The target is a putative bacterial transcriptional regulator of the ArsR family, or possibly one domain of it: MTATTDPSAAPECVHPEAVERVVRNAPAPAEVATVAALFKLLGDPTRARLLYALLEAGELCVCDLAAATGTSETTVSQALRLLRGADVVDGRREGRNVFYRLADSHVRMLLEVSRTHVSHPTGLEPR

The starting binder is an antibody Fv: VH: QVQLQQSGAELVRPGTSVKISCKASGYTFTDYLMGWVKQRPGHGLEWIGDIHPFFGRTNYNEKFKGKATLTADTSSSTAYMQLSSLTSEDSAVYFCATENGELDYWGQGTTLTVSS VL: DIQMTQSSSSFSVSLGDRTTITCKASEDISNVLAWFQQKPGNAPRLLISGASTLQTGVPSRFSGSGSGKDYTLSITSLQTEDVATYYCQQGYDDLLTFGGGTKLEIK

Structure prediction before any mutation:
């Protein structure tokens, strides 16, 4: 390997081929923004508690979610409106109750993987 | 300090459309829904609908489907409501408000007058 | 839709009096209820959330109570600045609805 001594050359990146591959295959800026906004939405402890309650139970109404999480009905309703606005949860009316559930299997998988990740003892989980 | 600044009063003819703006400041625009409310003299408050300013999902009062169209522009932190096929019954004050189950912070209102 | 009914459209009240405004929901709304004050020419102001939680900067003479379908806004020792229209609003389902409003006037 020959070292360059050209004083006009700017320092090069360590892995220029990998850098080019990343740039070439980068997701669209709008997709990255959407993923970031989703994680920001999920990054609230109250919203997280509600989502894990729905993961466990399948469907719950506002009163049941409040009881299950120790959270006021107003706080639950507020969080669910925001989560539904982002298609993270779904509501269906049955009689006089609205029952909420996780919107799809991808939301369920995200919550399950996140829980697994944070519960790792000392990094023993296979990649 | 949360502020919602709405566009100015509008005087328009029946059958036209109008677009009312609501510029947000003092909070993260994408953290809350933006709600819209109609108030006619003597008729109290009517919720029109809301929008998630980033994801764009809307929820409308059935009375306003086809009448109101809610949009948002995250780059300018501005929500919009377009009202179409205007009639004299659309003459009212229209408010935007941050929505988190309740309508917490309100714009100053935009007076719309539809006159032939 | 959940209908919200305020039984009185207006009251004439004396300064210093205690007054109450009632709001009835057509369905159990589990305390997901707000109270608003609106003075002429102004936007509504949130006074109370969650049926009973007083908002920052709202005088302590205001209080909210109730459960299920029946809710009450109370004003003790009425002041001149309390002359306004008061609205209840439910947020229990995905459609927000307001009561018809109750106007307080000075006797």
């Amino acid at each position: 390997m020959t070292a360059t001594t050209d004083p006009s050359a700017a320092p090069e990146c360590v892995h220029p081929e990998a850098v080019e591959r990343v740039v070439r295959n980068a997701p669209a800026p709008a997709e990255v923004a959407t993923v970031a906004a989703l994680f920001k939405l999920l990054g609230d402890p109250t919203r997280a508690r509600l989502l894990y309650a729905l993961l466990e139970a399948g469907e719950l109404c506002v009163c049941d979610l409040a009881a299950a999480t120790g959270t006021s009905e107003t706080t639950v309703s507020q969080a669910l409106r925001l989560l539904r606005g982002a298609d993270v949860v779904d509501g269906r009316r049955e009689g006089r109750n609205v029952f909420y559930r996780l919107a799809d299997s991808h939301v369920r998988m995200l919550l399950e993987v996140s829980r697994t990740h944070v519960s790792h003892p000392t990094g023993l989980e296979p990649r | 300090q949360v502020q919602l600044q709405q566009s100015g009063a509008e005087l328009v003819r029946p059958g036209t459309s109008v677009k009312i703006s609501c510029k947000a400041s003092g909070y993260t625009f994408t953290d809350y829904l933006m709600g819209w409310v109609k108030q006619r003299p003597g008729h109290g408050l009517e919720w029109i609908g809301d929008i998630h300013p980033f994801f764009g999902r809307t929820n409308y009062n059935e009375k306003f489907k086809g009448k109101a169209t809610l949009t948002a522009d995250t780059s300018s932190s501005t929500a919009y409501m377009q009202l179409s096929s205007l009639t004299s019954e659309d003459s009212a004050v229209y408010f935007c408000a941050t929505e988190n189950g309740e309508l917490d912070y309100w714009g100053q209102g935009t007076t719309l007058t539809v006159s032939s | 839709d959940i209908q919200m009914t305020q039984s009185s459209s207006s009251f004439s009240v004396s300064l210093g009096d205690r007054t109450t405004i009632t709001c009835k929901a057509s369905e159990d709304i589990s305390n997901v209820l707000a109270w608003f004050q609106q003075k002429p020419g102004n936007a509504p102001r949130l006074l109370i959330s969650g049926a009973s939680t007083l908002q920052t900067g709202v005088p302590s003479r205001f209080s909210g109570s109730g459960s299920g379908k029946d809710y009450t806004l109370s004003i003790t020792s009425l002041q001149t600045e309390d002359v306004a229209t008061y609205y209840c609003q439910q947020g229990y389902d995905d459609l927000l609805t307001f009561g018809g409003g109750t106007k307080l006037e000075i006797k």

Numbering is sequential along each chain rather than by an antibody scheme. Binder residues are marked VH or VL, and unmarked residues belong to the target. However plausible they look, all structures and binding effects here are computed, not measured.

The site spans several helices and a neighbouring strand and loop. VH covers a largely nonpolar patch around Ala33, Ala37, Gly85 and Ala86, while VL reaches Val62, Glu73, Arg93 and Arg96. Both chains meet the helix bearing Arg81 and Arg84. Each candidate is compared with the template, the best design so far.

Does VH p.Asn100Lys + VL p.Val32Gly + VL p.Leu95Ile reduce predicted affinity? VH Asn100 rests against Gln78, VL Val32 meets Glu73, Thr74 and Ser77, and VL Leu95 has no steady partner. No, modelled affinity seems steady, and the template stays. None of the new residues keeps a regular target contact, which suggests the lost ones contribute little here.

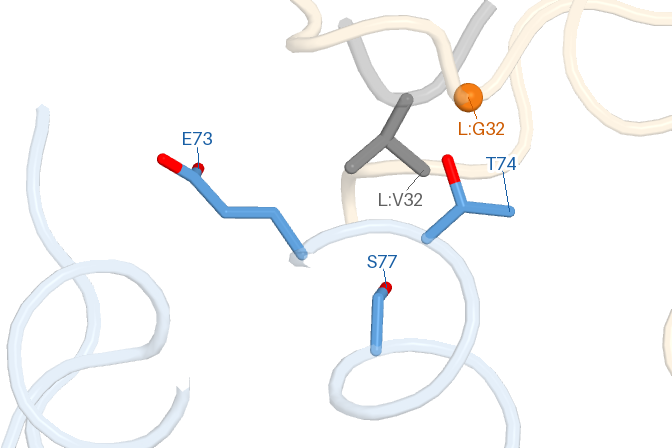
VL p.Val32Gly beside Glu73, Thr74 and Ser77, with the old side chain gray, the new one orange and target residues blue. These views use one predicted model apiece and draw its polar contacts as dashes; the text counts only contacts that most of the models share.

What does VL p.Glu27Trp do to predicted affinity? The CDR-L1 glutamate lies along Arg96 and forms a salt bridge with it. Nothing meaningful; computed affinity holds steady, and the template is kept. Tryptophan gives up the charge pair but still lies against Arg96, so either that bridge is dispensable or the broad ring compensates.

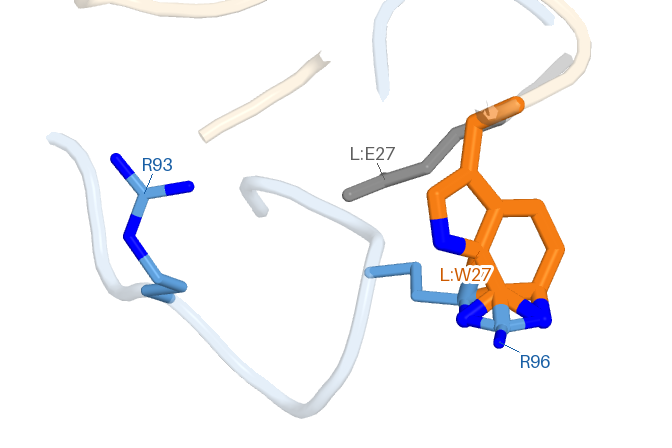
VL p.Glu27Trp with Arg93 and Arg96.

True or false: VH p.Phe55Gly + VL p.Asn31Met + VL p.Asp94Thr would cost predicted binding? VH Phe55 covers Ala37 and Ala86, VL Asn31 has a backbone hydrogen bond with Thr74, and VL Asp94 has one with Arg81 as well as a salt bridge to Arg84. True, the predicted loss is large, and no reliable complex emerges. Removing a ring and a charge pair together may be too much, though no single substitution can be blamed.

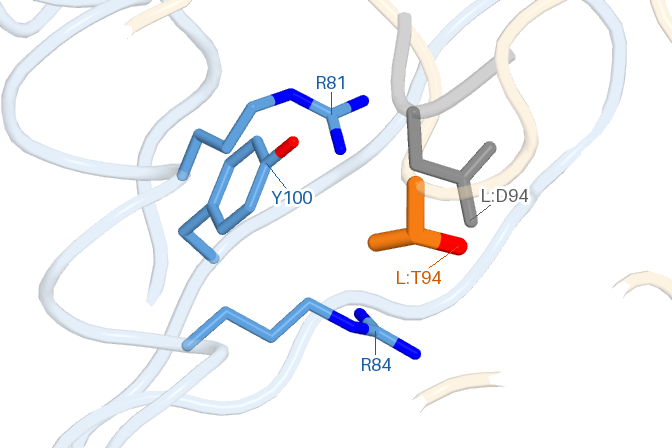
VL p.Asp94Thr with Arg81, Arg84 and Tyr100.

By your best estimate, does VH p.Tyr32Phe + VH p.Leu33Phe + VL p.Leu96His strengthen, weaken or preserve predicted binding? VH Tyr32 grazes Leu82, VH Leu33 meets Arg81 and Leu82, and VL Leu96 flanks Arg81. It preserves binding, by this estimate, leaving the template unchanged. VH Phe32 still only grazes Leu82, VH Phe33 extends to Gly85, and VL His96 hydrogen-bonds to Arg81. Losses elsewhere, including the bridge from VL Asp93 to Arg93, may cancel the gains.

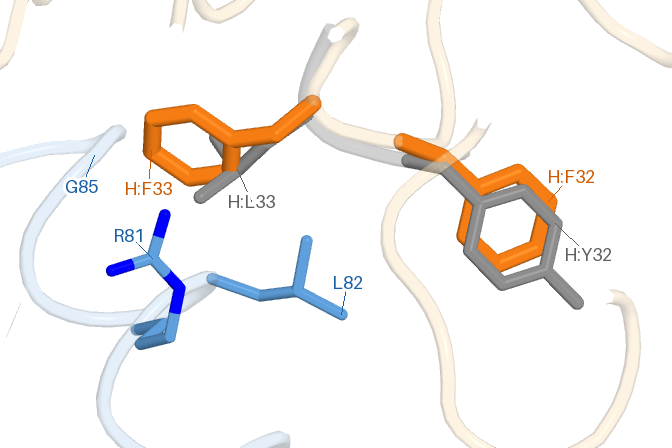
VH p.Leu33Phe + VH p.Tyr32Phe with Arg81, Leu82 and Gly85.

Up, down or flat: predicted binding after VH p.Glu99Asp? This CDR-H3 glutamate forms a salt bridge with Arg81. Up, the calculation says, and this becomes the template. Aspartate keeps the bridge with one less methylene, and VH Phe55 now reaches Leu38. The shorter acid may hold Arg81 at a distance that lets the surrounding surfaces fit more closely.

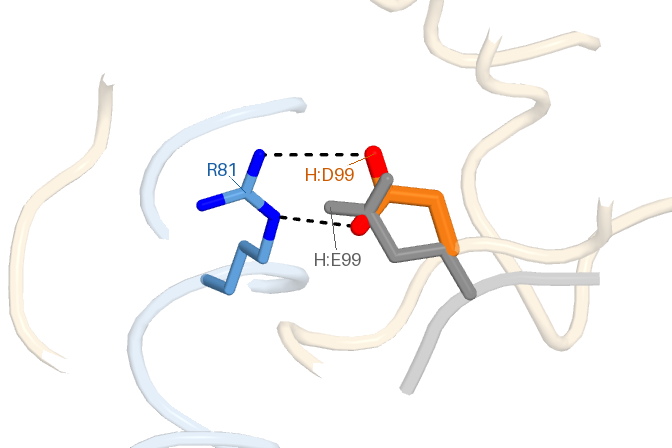
VH p.Glu99Asp with Arg81.

Could VL p.Tyr92His give a tighter predicted hold? The CDR-L3 tyrosine leans on Val62. No, the modelled hold is looser, so the tyrosine stays. Histidine leaves Val62 and merely brushes Arg96. VL Gly91 loses its backbone hydrogen bond with Ser77, although VL Asn31 regains one with Thr74. A smaller, more polar ring probably covers the nonpolar valine less well.

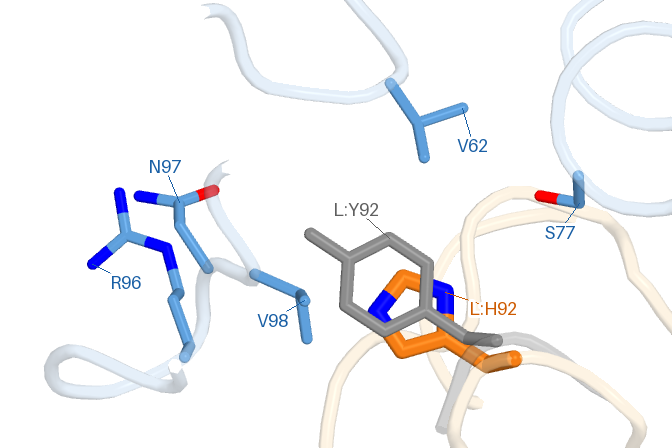
VL p.Tyr92His with Val62, Ser77, Arg96, Asn97 and Val98.

Does VH p.Phe55Ile reduce predicted affinity? In this template, the CDR-H2 ring spans Thr34, Ala37, Leu38 and Ala86. Yes, computed affinity decreases, and the phenylalanine is kept. Isoleucine reaches only Ala86, and VH Arg57 slips off Gly85. Hydrophobicity alone seems insufficient, since a short, branched side chain cannot stretch across both helices.

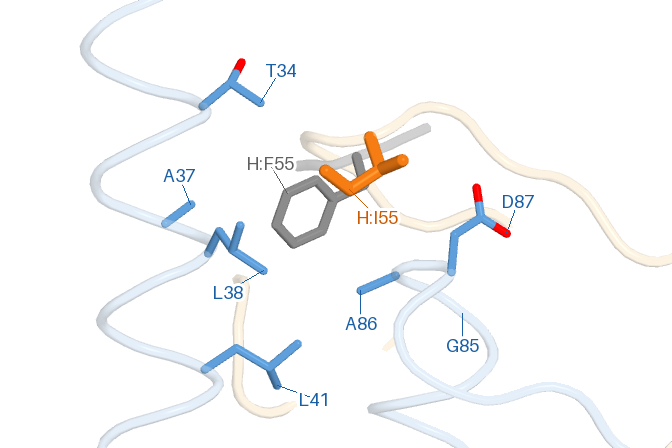
VH p.Phe55Ile with Thr34, Ala37, Leu38 and Ala86.

What does VH p.Thr28Ile + VH p.Asp50Leu + VL p.Gly50Tyr do to predicted affinity? VH Thr28 just reaches Lys40, VH Asp50 pairs with Arg81, and VL Gly50 skims Thr74. It lowers the prediction sharply, with no dependable placement of the binder. Leucine cannot balance the arginine's charge, and tyrosine may crowd a space that held no side chain, but these effects cannot be separated.

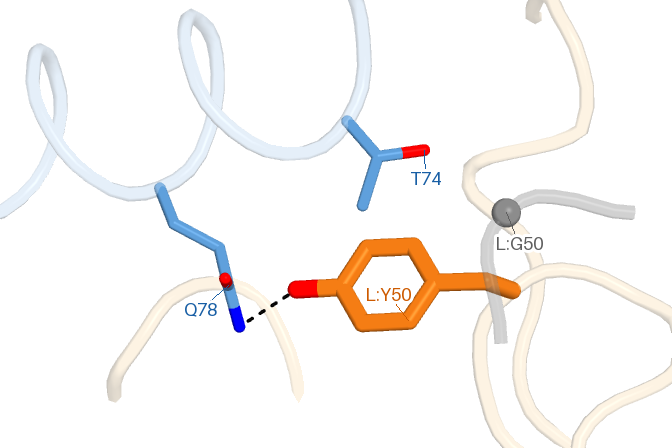
VL p.Gly50Tyr with Thr74 and Gln78.

Is it true that VH p.Asp50Ile + VH p.His52Val + VL p.Gly91Gln would cost predicted binding? Besides the bridge from VH Asp50 to Arg81, this involves VH His52, which lies over Gly85 and Ala86, and the backbone bond from VL Gly91 to Ser77. True, much of the modelled binding is lost, and the complex is too uncertain to interpret. Both candidates that make VH Asp50 hydrophobic fare badly, hinting that its charge matters, though neither isolates it.

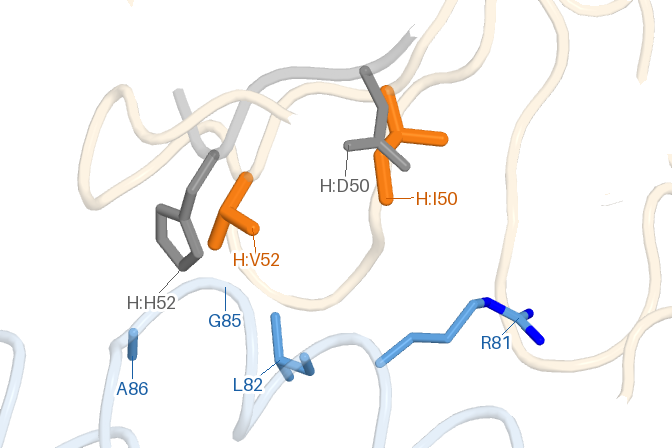
VH p.His52Val + VH p.Asp50Ile with Arg81, Leu82, Gly85 and Ala86.

Would you estimate that VH p.Tyr32His + VH p.Phe54Asn + VH p.Phe55Tyr strengthens, weakens or preserves predicted binding? VH Tyr32 grazes Leu82, VH Phe54 covers Ala33, Thr34 and Ala37, and VH Phe55 spans Thr34, Ala37, Leu38 and Ala86. It weakens binding, by this estimate, and is set aside. VH His32 stays marginal, and VH Asn54 hardly reaches the patch. VH Tyr55 keeps Thr34 and Ala86 and hydrogen-bonds to the Leu38 backbone, but leaves Ala37. The new bond probably cannot repay the lost nonpolar coverage.

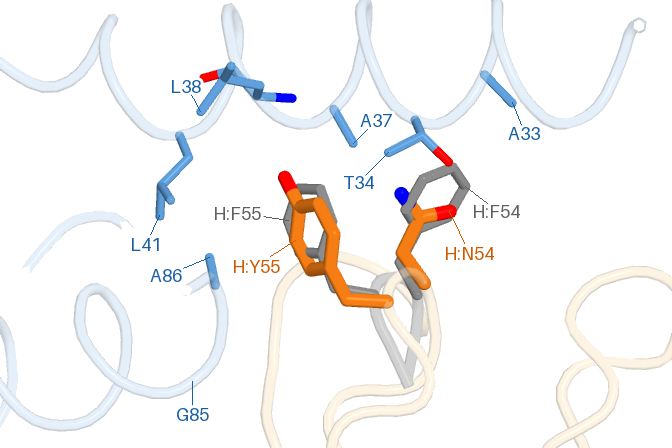
VH p.Phe55Tyr + VH p.Phe54Asn with Ala33, Thr34, Ala37, Leu38 and Ala86.

Is predicted binding up, down or flat after VH p.Phe55Tyr + VL p.Val32Asp + VL p.Tyr92Leu? VH Phe55 covers the same patch, VL Val32 now rests against Ser77, and VL Tyr92 meets Val62. Far down, by the calculation, which finds no convincing arrangement. Both ring positions have already proved sensitive on their own, and the new acid could repel nearby Glu73. Any of these might contribute.

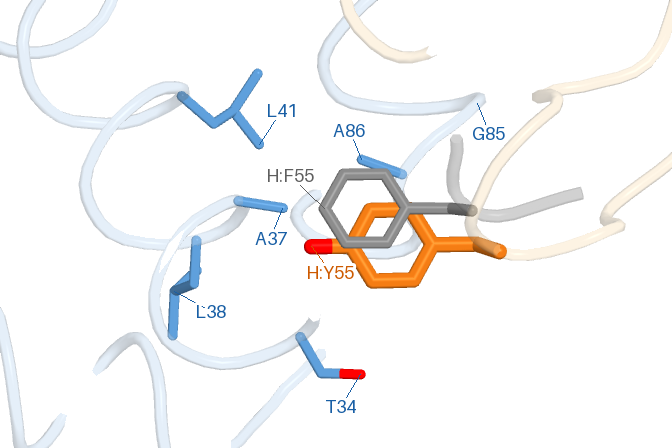
VH p.Phe55Tyr with Thr34, Ala37, Leu38 and Ala86.

Could VH p.Asp31Leu + VL p.Val32Ala + VL p.Gly91Ser tighten the predicted hold? Here VH Asp31 only brushes Leu82, while VL Val32 and VL Gly91 both meet Ser77. No, the modelled hold is much looser, with no trustworthy structure, and the template stands. These modest contacts do not explain so large a drop. VL position 32 tolerated glycine earlier, so suspicion falls more on losing the acid that initially paired with Lys40, or on crowding at VL position 91.

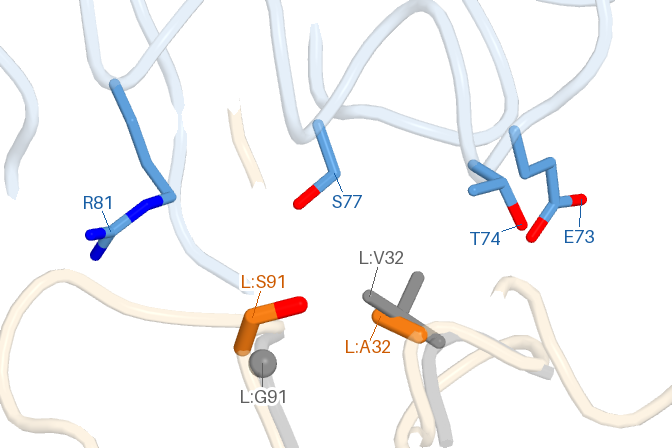
VL p.Val32Ala + VL p.Gly91Ser with Glu73, Thr74, Ser77 and Arg81.

Does VH p.Gly101Leu + VL p.Glu27Gln + VL p.Ser30Tyr reduce predicted affinity? VH Gly101 and VL Ser30 make glancing contact with Arg81 and Glu73 respectively, and VL Glu27 now pairs with Arg93. No, computed affinity increases, and all three enter the template. VH Leu101 meets Gln78, VL Tyr30 lies against Cys63 and Glu73, and VL Gln27 rests along Arg96 and hydrogen-bonds to its backbone. Larger side chains plausibly fill unused space, though the credit belongs to the set.

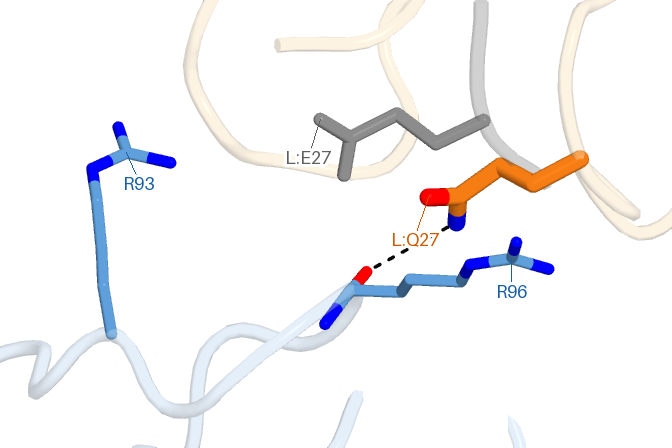
VL p.Glu27Gln with Arg93 and Arg96.

What does VL p.Leu96His alone do to predicted affinity? The CDR-L3 leucine lies alongside Arg81. It lowers modelled affinity, so the leucine remains. Histidine again hydrogen-bonds to Arg81, but VH Asp50, which in this template pairs with Arg84, loses that bridge. VH Asn59 also leaves Arg84, and VL Asn31 loses its bond with Thr74. The histidine seems to disturb its neighbours, a cost that the other substitutions or the different template may have masked earlier.

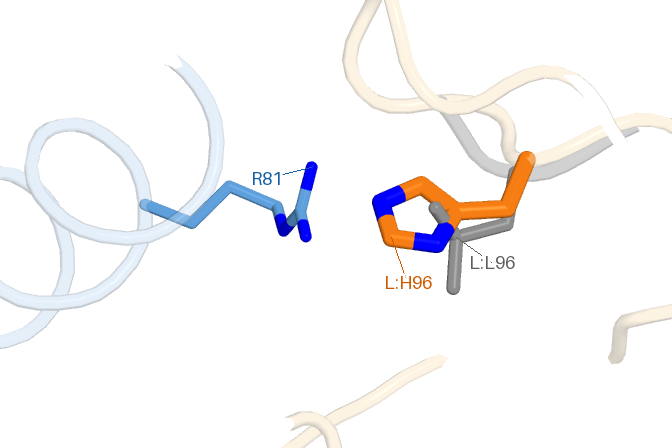
VL p.Leu96His with Arg81.

True or false: VH p.Arg57Gly would cost predicted binding? This CDR-H2 arginine touches Gly85 and forms a salt bridge with Asp87. False; predicted binding improves, and the glycine joins the template. It forms a backbone-to-backbone hydrogen bond with Gly85, while VL Tyr92 gains a bond to the Cys63 backbone. Glycine may let the loop settle closer, and it removes a positive charge that sat near Arg84 in the starting design.

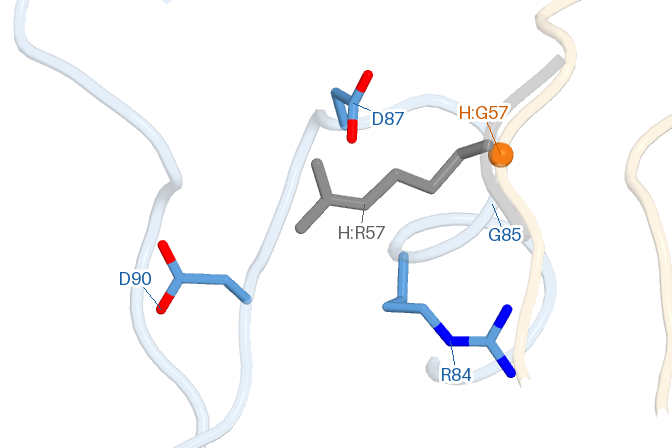
VH p.Arg57Gly with Arg84, Gly85, Asp87 and Asp90.

What is your best estimate for VH p.Leu33Asn + VH p.Gly56Asn + VL p.Val32His: is predicted binding strengthened, weakened or preserved? VH Leu33 meets Arg81 and Leu82, VH Gly56 skims Gly85, and VL Val32 touches Glu73 and Thr74. Greatly weakened, by this estimate, so the template stands. VH Asn33 bonds to the Arg81 backbone but abandons Leu82, VH Asn56 stays marginal, and VL His32 adds a bond to Ser77. Meanwhile VL Tyr30 leaves Cys63, and VL Asn31 and VL Gly91 lose their backbone bonds. The new polar contacts seem a poor trade for the established fit.

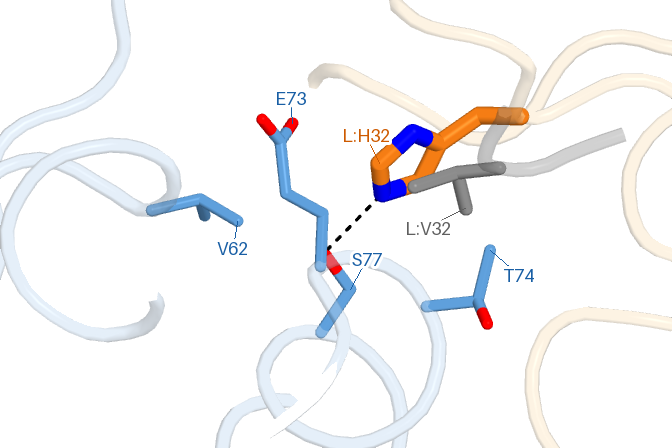
VL p.Val32His with Val62, Glu73, Thr74 and Ser77.

The best design overall carries VH p.Arg57Gly + VH p.Glu99Asp + VH p.Gly101Leu + VL p.Glu27Gln + VL p.Ser30Tyr. It has a confidently modelled interface and is predicted to bind far better than the starting design: VH: QVQLQQSGAELVRPGTSVKISCKASGYTFTDYLMGWVKQRPGHGLEWIGDIHPFFGGTNYNEKFKGKATLTADTSSSTAYMQLSSLTSEDSAVYFCATDNLELDYWGQGTTLTVSS VL: DIQMTQSSSSFSVSLGDRTTITCKASQDIYNVLAWFQQKPGNAPRLLISGASTLQTGVPSRFSGSGSGKDYTLSITSLQTEDVATYYCQQGYDDLLTFGGGTKLEIK

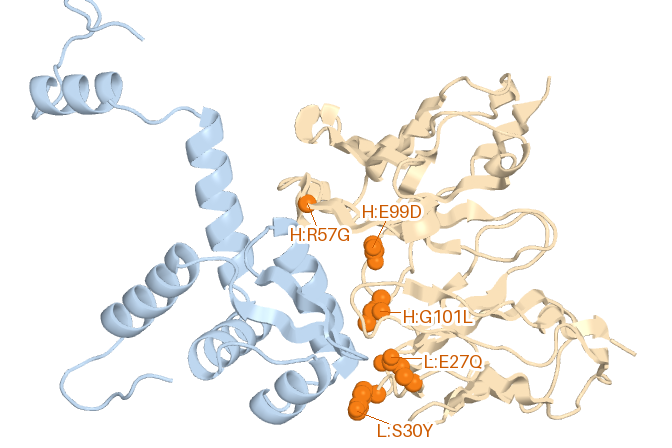
The final complex, with the target pale blue, the binder pale orange and side chains that differ from the start as orange spheres.

For this target, the predictions favor acids facing the basic residues. In the final model, VH Asp99 meets Arg81, VH Asp50 and VL Asp94 meet Arg84, VL Asp93 meets Arg93, and VH Asp31 meets Lys40, although only the first position is tested alone. They also favor broad rings on nonpolar surfaces, namely VH Phe54 and VH Phe55 around Ala37 and VL Tyr92 on Val62, with a hydrophobic VH residue 33 against Leu82. Glycine suits VH position 57 beside Gly85, and VH Leu101, VL Gln27 and VL Tyr30 help as a group.

The predictions discourage shrinking those rings, replacing the central acids with hydrophobic residues and, more tentatively, enlarging VL Gly91. Above all, they warn against adding a hydrogen bond at the expense of the surrounding fit.